# Mutating a helical minibinder against Pseudomonas Cas2

Target, the CRISPR-associated protein Cas2 from Pseudomonas: MIRVLLSLDLEKSEDQRDDFYAILESKGWKKTKDVDTVWTIKFTKLDPDNEDHYKRIRNRLASVFIEAATELKLKRVRYVAQLGNAEVIARVIKKADDKYKCFGGVLYPEK

Starting design, a 70-residue minibinder: SEEDVELVRENAKAYKRRQAKLAKAPPGGGEEGEFQKHAQAIMKVKLMQMQELAKTNPEAKKIYDEMMNS

The predicted pose of the binder on its target:
Amino acid sequence: MIRVLLSLDLEKSEDQRDDFYAILESKGWKKTKDVDTVWTIKFTKLDPDNEDHYKRIRNRLASVFIEAATELKLKRVRYVAQLGNAEVIARVIKKADDKYKCFGGVLYPEK
Amino acid sequence: SEEDVELVRENAKAYKRRQAKLAKAPPGGGEEGEFQKHAQAIMKVKLMQMQELAKTNPEAKKIYDEMMNS
């Protein structure tokens, strides 16, 4: 089983927030009651010792958010996720070349 | 349970890893600052998970207390 914590915002797309939340809930995400931006999900059939399973989760997050951003015409989806005990990832979904794409972000700049 | 203790152990490791990274490069503003707000929100949930388990699990409490005193 791989547990995922996700924190996200929809800056400048507040009117679409409830529709986006409904999409997350329909995909099995649970919003935490104590921290406003944080969602949880469990992938019960995925193996925490299988590196390809982490790649599958990363790709699924990007795919779901690209689809949602396209449908709702969001300005951007900015998120950080922790997949199990792996290092957190940072991503932005935004339009480039008339398509929504997923871009990597920098959380801990290095030397 | 063993699962609960392992969760607390993993969360404590994640907390210490983040603290070490922040000591080297404190978060800036702009886009990096916005990502750091999200990373902090995730860490807050992990801390709350550990605190909840520490109420009823002595090994979880030991791990949490050691983490907070380091």
């Amino acid at each position: 089983m791989i547990r995922v914590l996700l924190s996200l915002d929809l800056e400048k797309s507040e009117d679409q927030r409830d529709d986006f939340y409904a999409i997350l809930e329909s995909k099995g995400w649970k919003k935490t009651k104590d921290v406003d931006t944080v969602w949880t999900i469990k992938f019960t059939k995925l193996d925490p010792d299988n590196e390809d399973h982490y790649k599958r989760i990363r790709n699924r997050l990007a795919s779901v958010f690209i689809e949602a951003a396209t449908e709702l015409k969001l300005k951007r989806v900015r998120y950080v996720a922790q997949l199990g005990n792996a290092e957190v990832i940072a991503r932005v979904i935004k339009k480039a070349d008339d398509k929504y794409k997923c871009f990597g972000g920098v959380l801990y700049p290095e030397k | 349970s063993e699962e609960d203790v392992e969760l607390v152990r993993e969360n404590a490791k994640a907390y210490k890893r983040r603290q070490a990274k922040l000591a080297k490069a404190p978060p800036g503003g702009g886009e990096e600052g916005e990502f750091q707000k999200h990373a902090q929100a995730i860490m807050k949930v992990k801390l709350m998970q550990m605190q909840e388990l520490a109420k009823t699990n002595p090994e979880a409490k030991k791990i949490y207390d050691e983490m907070m005193n380091s």

The site was a face of Cas2 formed by β-strands and their surrounding loops. The binder's second helix lay across the target's strand residues L5 to D9 and R78 to Q82, presenting F35, H38, I42, V45 and K46. Its first helix ran past the target's loop residues N85, E87 and Y108.

All structures here were modeled, and every statement about binding is a prediction from the computed interface, not a measurement. A script chose the mutations, and each step was compared with the working design, the best one up to that point.

## 1. E32→K and F35→P

These mutations in the second helix reduced predicted binding. The binder's F35 had filled a patch formed by the target's R78, V80, A90, R91, V92 and G105, whereas proline reached only L107. K32 lost the glutamate's contact with the target's P109. Removing the ring probably mattered, and proline can also distort a helix, but the mutations were not tested separately. The starting design remained the working design.

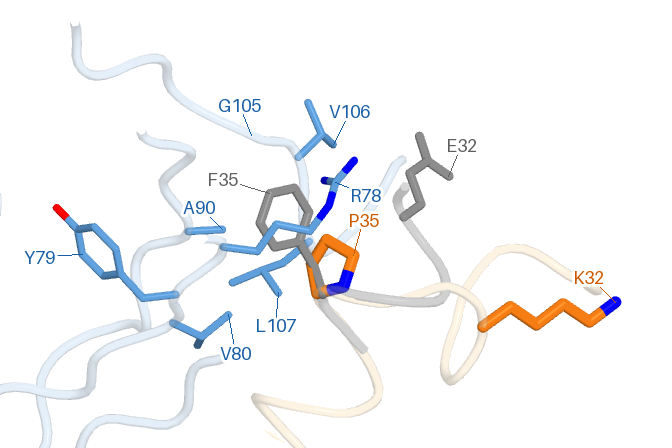
F35→P and E32→K near the target's R78, V80, A90 and L107, with old side chains in gray, new ones in orange and target residues in blue. Each close-up shows one of several predicted models, with close polar atoms joined by dashes; the text follows the consensus of the predictions, so the two can differ.

## 2. R17→F and H38→Y

Predicted binding was much weaker with this pair, which was dropped. On the first helix, R17 had formed a salt bridge with the target's E87 and a hydrogen bond to the backbone of N85; phenylalanine only grazed E87. On the second, H38 had hydrogen-bonded to the target's S7 and D9. Tyrosine kept the bond to D9 but not to S7, suggesting that the longer side chain fitted this polar spot less well.

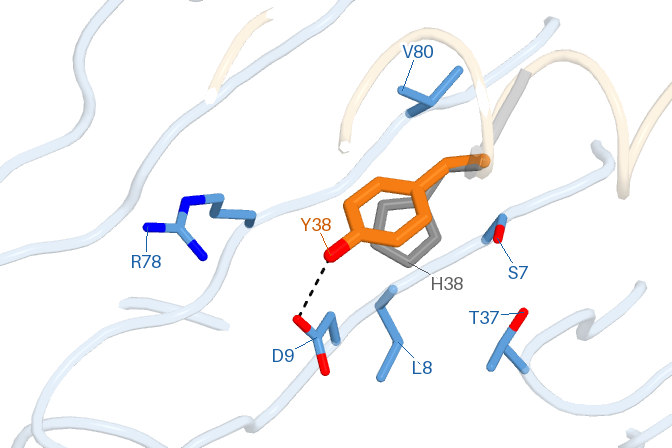
H38→Y beside the target's S7, L8, D9, R78 and V80.

## 3. R18→K and F35→Q

Computed binding went down sharply. K18 rested against the target's V88 and Y108, without arginine's hydrogen bond to Y108. Q35 found hydrogen bonds to the target backbone at Y79 and R91 but gave up contact with V92 and G105. Polar bonds seemed a poor exchange for an aromatic ring on this largely nonpolar patch, although K18 may have contributed. Neither mutation was kept.

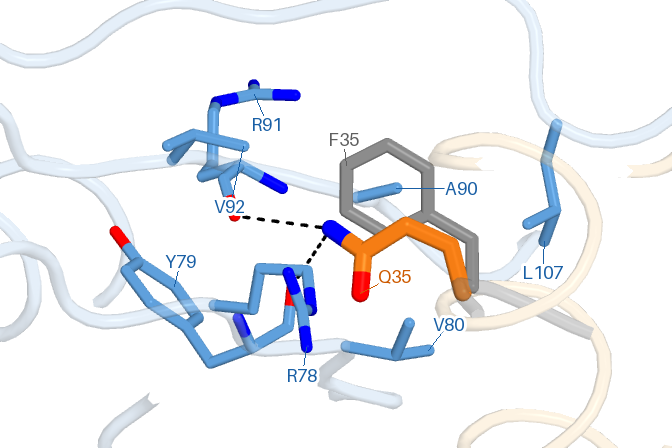
F35→Q among the target's R78, Y79, V80, A90, R91 and V92.

## 4. N11→Y and A39→V

Predicted binding improved, and this variant became the working design. On the first helix, N11 had made no lasting contact, while tyrosine reached the target's L5. On the second, valine kept alanine's contact with the target's L107 and added V80. Both mutations placed more nonpolar surface against hydrophobic residues, so either could explain the gain. The binder's E3 and E10 also formed salt bridges with the target's K42 and R3, respectively, while R17 lost its hold on N85 and E87.

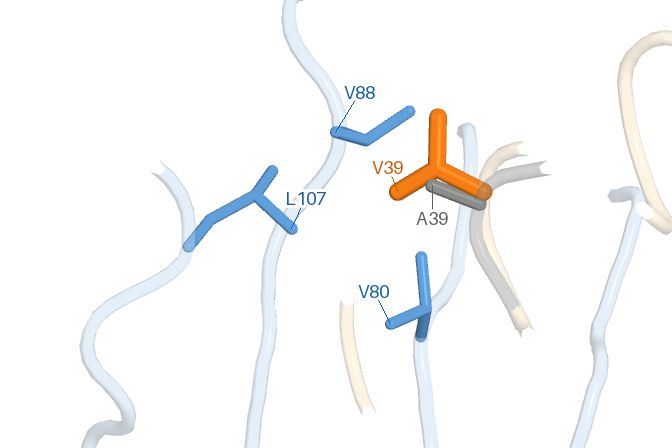
A39→V near the target's V80, V88 and L107.

## 5. K13→N and E32→W

This step made predicted binding far weaker and was discarded. The binder's K13 had leaned on the target's N85, which the shorter asparagine hardly reached. Near the start of the second helix, tryptophan traded glutamate's contacts with the target's V106 and P109 for L107, Y108 and P109. The binder's A25 also left Y108. The bulky ring may have shifted the fit, but the contacts did not clearly explain so large a loss.

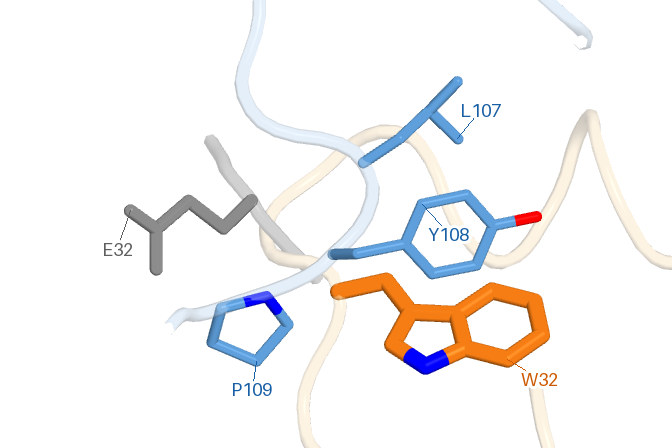
E32→W by the target's L107, Y108 and P109, with the old binder laid onto the new pose.

## 6. L22→P and K46→L

Computed binding went down, so the working design stood. K46 had done double duty, laying its aliphatic stem against the target's L5 and hydrogen-bonding to Q82. Leucine preserved only the nonpolar contact. L22 had merely brushed the target's Y108, so proline lost little directly, though it may have disturbed the first helix.

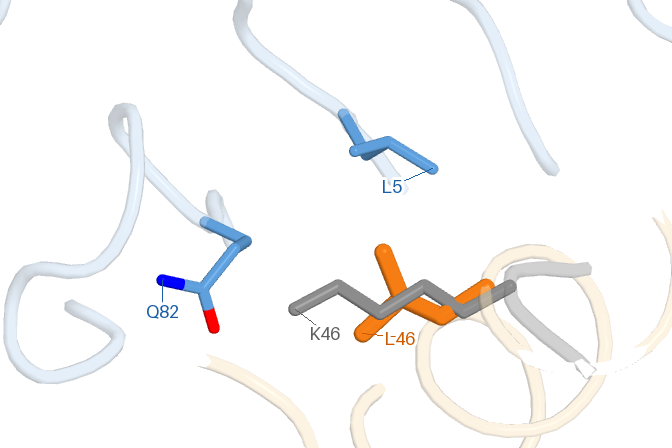
K46→L beside the target's L5 and Q82.

## 7. E32→D and Q36→T

Predicted binding was reduced, and the pair was set aside. Both mutations shortened side chains on the second helix. D32 scarcely reached the target's V106 and P109, and T36 lacked the hydrogen bond that glutamine had made to the backbone of the target's L107. The binder's grip on this loop appeared to have loosened.

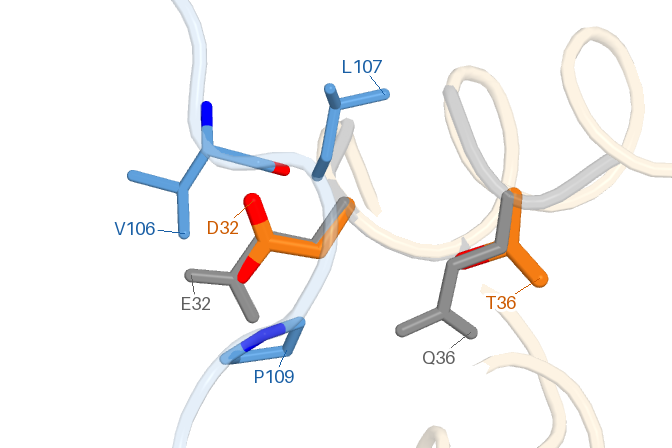
E32→D and Q36→T facing the target's V106, L107 and P109.

## 8. R18→N and E32→A

Predicted binding was stronger, and both mutations joined Y11 and V39 in the working design. R18 had hydrogen-bonded to the target backbone at N85 and A86, whereas asparagine bonded to Q82. The binder's A14 gained a backbone hydrogen bond to N85, perhaps because the smaller residue let the first helix settle against that loop. A32 still touched the target's P109 but no longer V106. Alanine favors helices, which may also have helped, but neither mutation could be credited alone.

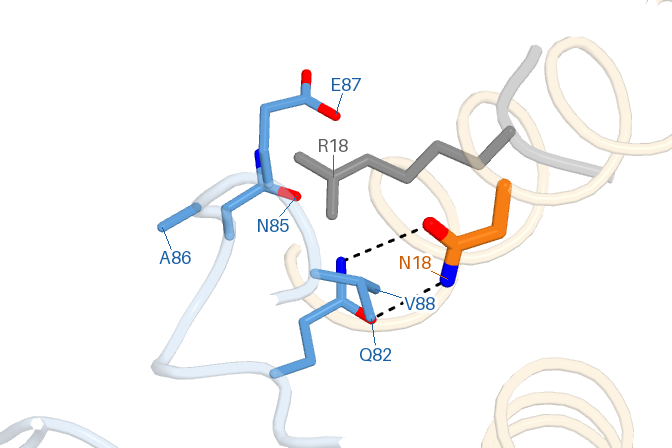
R18→N near the target's Q82, N85, A86 and E87.

## 9. L22→F and E34→S

With these mutations, predicted binding was weaker. Phenylalanine lay against the target's Y108, as leucine had in the working design, and found no new partner. On the second helix, S34 still touched the target's R78 but could not form glutamate's salt bridge. That lost charge pair was the most visible explanation, though F22 may have shared the cost. The variant was not kept.

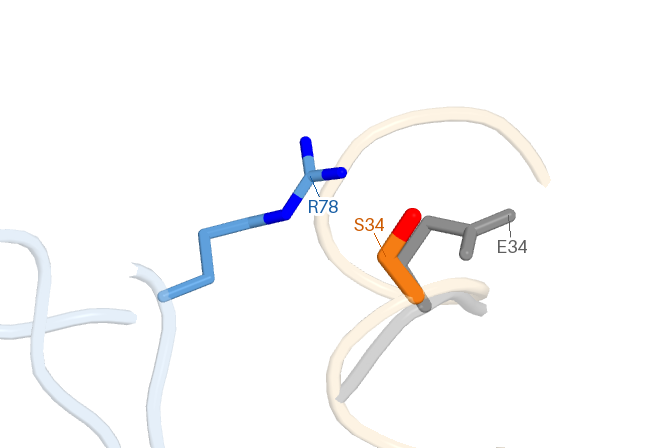
E34→S next to the target's R78.

## 10. P26→W and V45→S

Computed binding fell steeply, and the pair was rejected. The binder's V45 had nestled among the target's L5, T32, V35 and V38, and serine held none of them. A small polar group probably left this mostly hydrophobic hollow unfilled. In the loop between the binder's helices, tryptophan made no stable contact, while replacing a proline that had skimmed the target's P109 and may have shaped the turn.

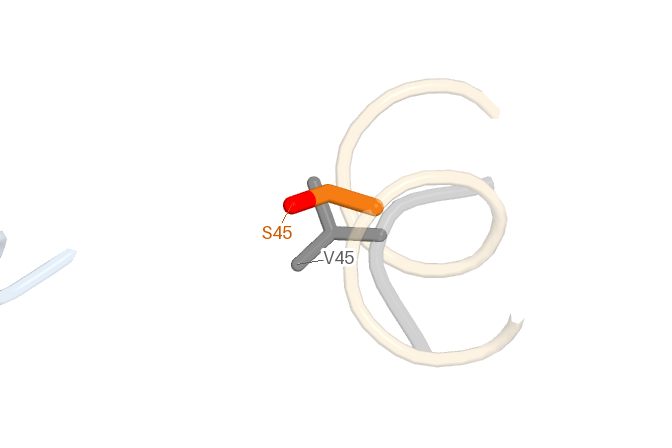
V45→S, with the old binder laid onto the new pose and no target residue close enough to be drawn.

## 11. A32→P and V39→N

The result was weaker predicted binding. P32 met the target's P109 much as alanine had. N39 stayed against the target's L107 and added a hydrogen bond to Y108, but the binder's Q36 lost its bond to the L107 backbone, and V45 drew away from the target's L5 and T32. A polar group in nonpolar surroundings, or the proline, may have displaced the second helix. A32 and V39 were retained.

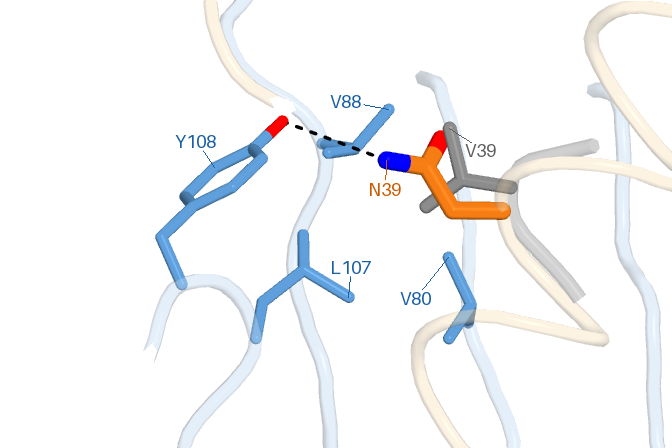
V39→N among the target's V80, V88, L107 and Y108.

## 12. H38→K and I42→H

Predicted binding was greatly reduced, and the variant was dropped. It could not be placed reliably on the target, so its new contacts were unknown. The binder's H38 had hydrogen-bonded to the target's S7 and D9, and I42 had covered L5, L6, S7 and V80. Putting a flexible charge and a polar ring at these central positions plausibly disrupted the core of the interface.

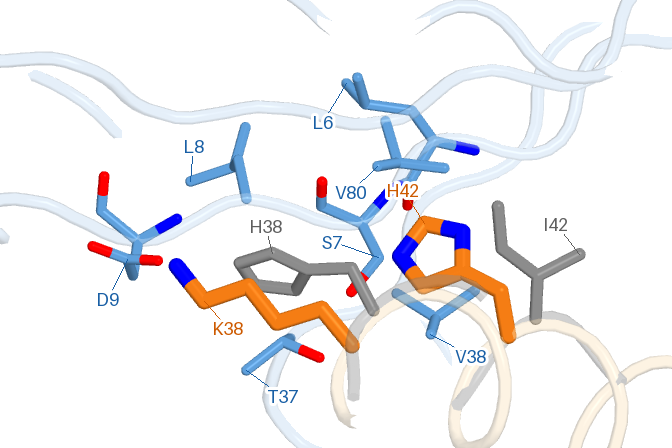
I42→H and H38→K near the target's L6, S7, L8, D9 and V80, with the variant laid onto the earlier design's pose.

## 13. A14→P and A41→D

Here computed binding went down. Proline touched the target's Q82 and N85 but lacked alanine's backbone hydrogen bond to N85, and the binder's R17 also lost contacts there. On the second helix, A41 had made only glancing contacts, whereas aspartate met the target's V35 and hydrogen-bonded to T37. A proline within the first helix, or the cost of partly burying a charge, may have outweighed that gain. Neither mutation was carried forward.

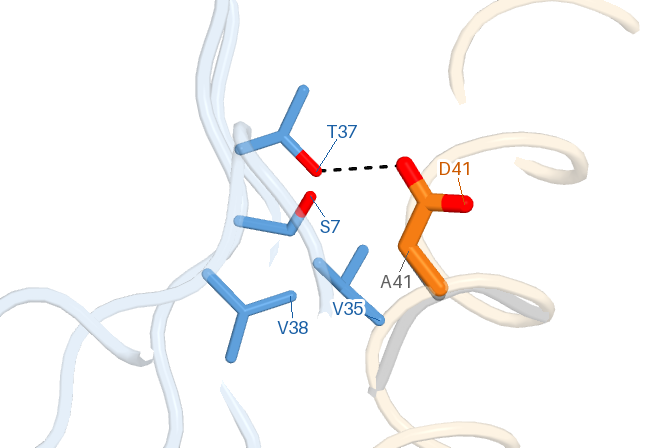
A41→D beside the target's S7, V35, T37 and V38.

## 14. K21→M and H38→F

These mutations left predicted binding much weaker and were discarded. On the first helix, methionine lay against the target's V88 and Y108 but gave up lysine's salt bridge with E87. F38 spread onto the target's R78 and Y79, yet could not hydrogen-bond to S7 or D9. Every replacement of H38 had now accompanied a large loss, always alongside another mutation. This suggested that histidine's compact, polar ring mattered more than added contact area.

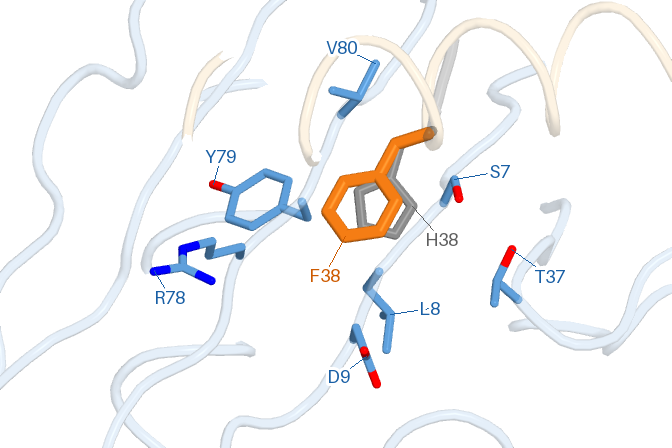
H38→F against the target's S7, L8, D9, R78, Y79 and V80.

## 15. E31→Q and A41→F

Predicted binding was essentially unchanged, so the working design stayed. At the start of the second helix, E31 had only brushed the target's V92, and glutamine made no persistent contact. F41 settled against the target's V35 and T37, while the binder's F35 lost L107 and V45 lost T32. Position 41 seemed to have room for a large ring without a net benefit.

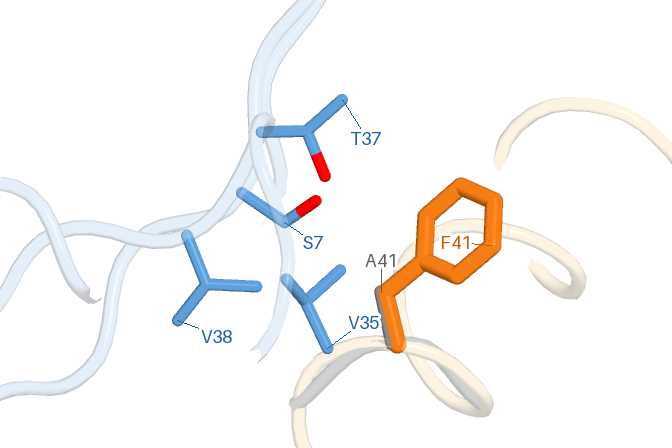
A41→F near the target's S7, V35, T37 and V38.

## 16. E10→I and L22→F

This pair reduced predicted binding and was not adopted. On the first helix, isoleucine touched the target's G84 and N85 but forfeited glutamate's salt bridge with R3. F22 again simply took leucine's place against the target's Y108. As in step 9, a lost salt bridge coincided with F22, so their effects could not be separated.

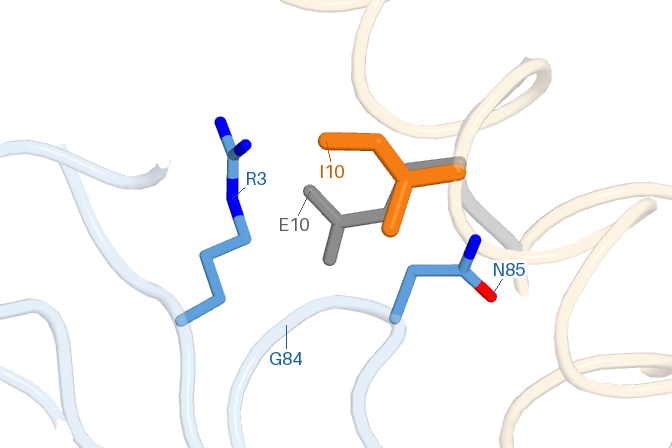
E10→I by the target's R3, G84 and N85.

## 17. Y11→H and R17→M

Computed binding held about level, and the working design was retained. H11 made only faint contact with the target's R3 and L5, where tyrosine had rested on L5. In the working design, R17 had hydrogen-bonded to the target's N85 and A86 and formed a salt bridge with E87; methionine merely lay against A86 and E87. New contacts from the binder's E10, A14 and K21 along that loop may have compensated.

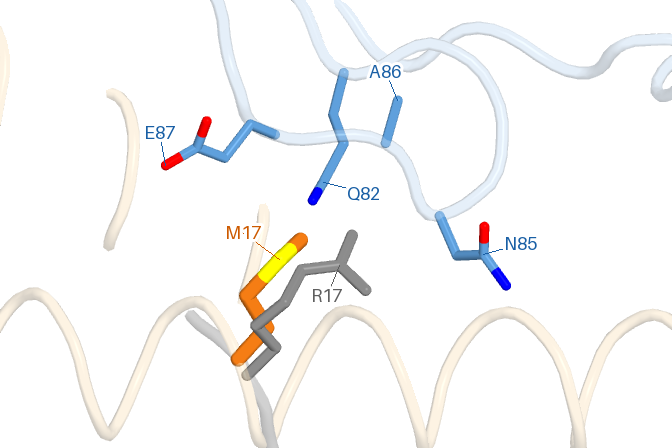
R17→M near the target's Q82, N85, A86 and E87.

## 18. R17→Q and E31→S

Predicted binding showed no clear change, and the mutations were not taken up. Glutamine only skimmed the target's Q82 and N85, losing arginine's polar network, while S31 lost a marginal contact with the target's V92. Together with step 17, this suggested that R17 contributed less than its contacts implied, perhaps because exposed polar bonds compete with water.

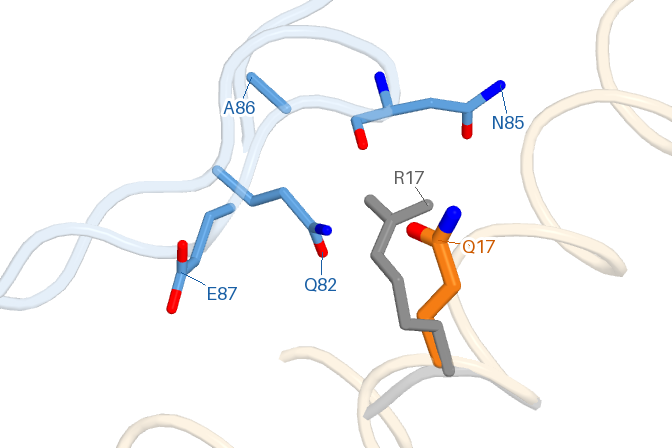
R17→Q beside the target's Q82, N85, A86 and E87.

## The final design

The best design came from step 8 and carried N11→Y, R18→N, E32→A and A39→V. Its predicted binding was far stronger than that of the starting design, and its interface was modeled with confidence.

Final sequence: SEEDVELVREYAKAYKRNQAKLAKAPPGGGEAGEFQKHVQAIMKVKLMQMQELAKTNPEAKKIYDEMMNS

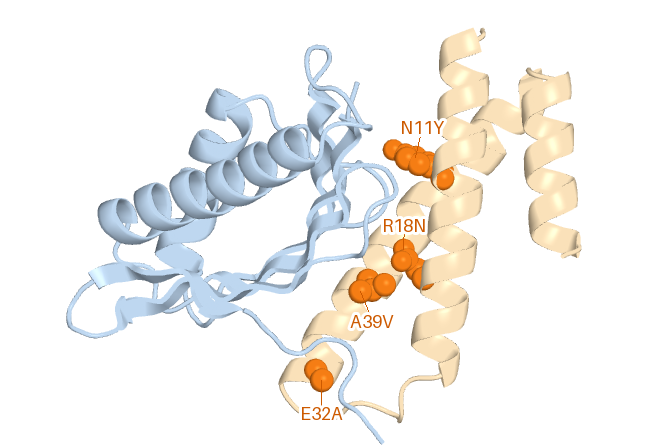
The whole final complex, with the target in pale blue, the binder in pale orange and the side chains that differ from the start as orange spheres.

## What this target wants from a binder

Because mutations came in pairs, these preferences were inferences. The predictions favored a core on the binder's second helix: an aromatic F35 over the target's V80, A90 and V92, a hydrogen-bonding H38 at S7 and D9, and branched nonpolar residues at 39, 42 and 45 against the target's L107, V80, L5 and V38.

Around that core, they favored polar side chains able to reach a partner. The binder's Q36 bonded to the target's L107 backbone and K46 to Q82, while its E34, E10 and K21 paired with the target's R78, R3 and E87. Small residues at binder positions 18 and 32, asparagine and alanine, came with a predicted gain. Binder positions 11, 17, 31 and 41 tolerated at least some substitutions.

The predictions disfavored replacing H38, putting polar residues at the nonpolar core positions, introducing proline into either helix, and trading away those salt bridges. Extra contacts alone did not reliably improve predicted binding.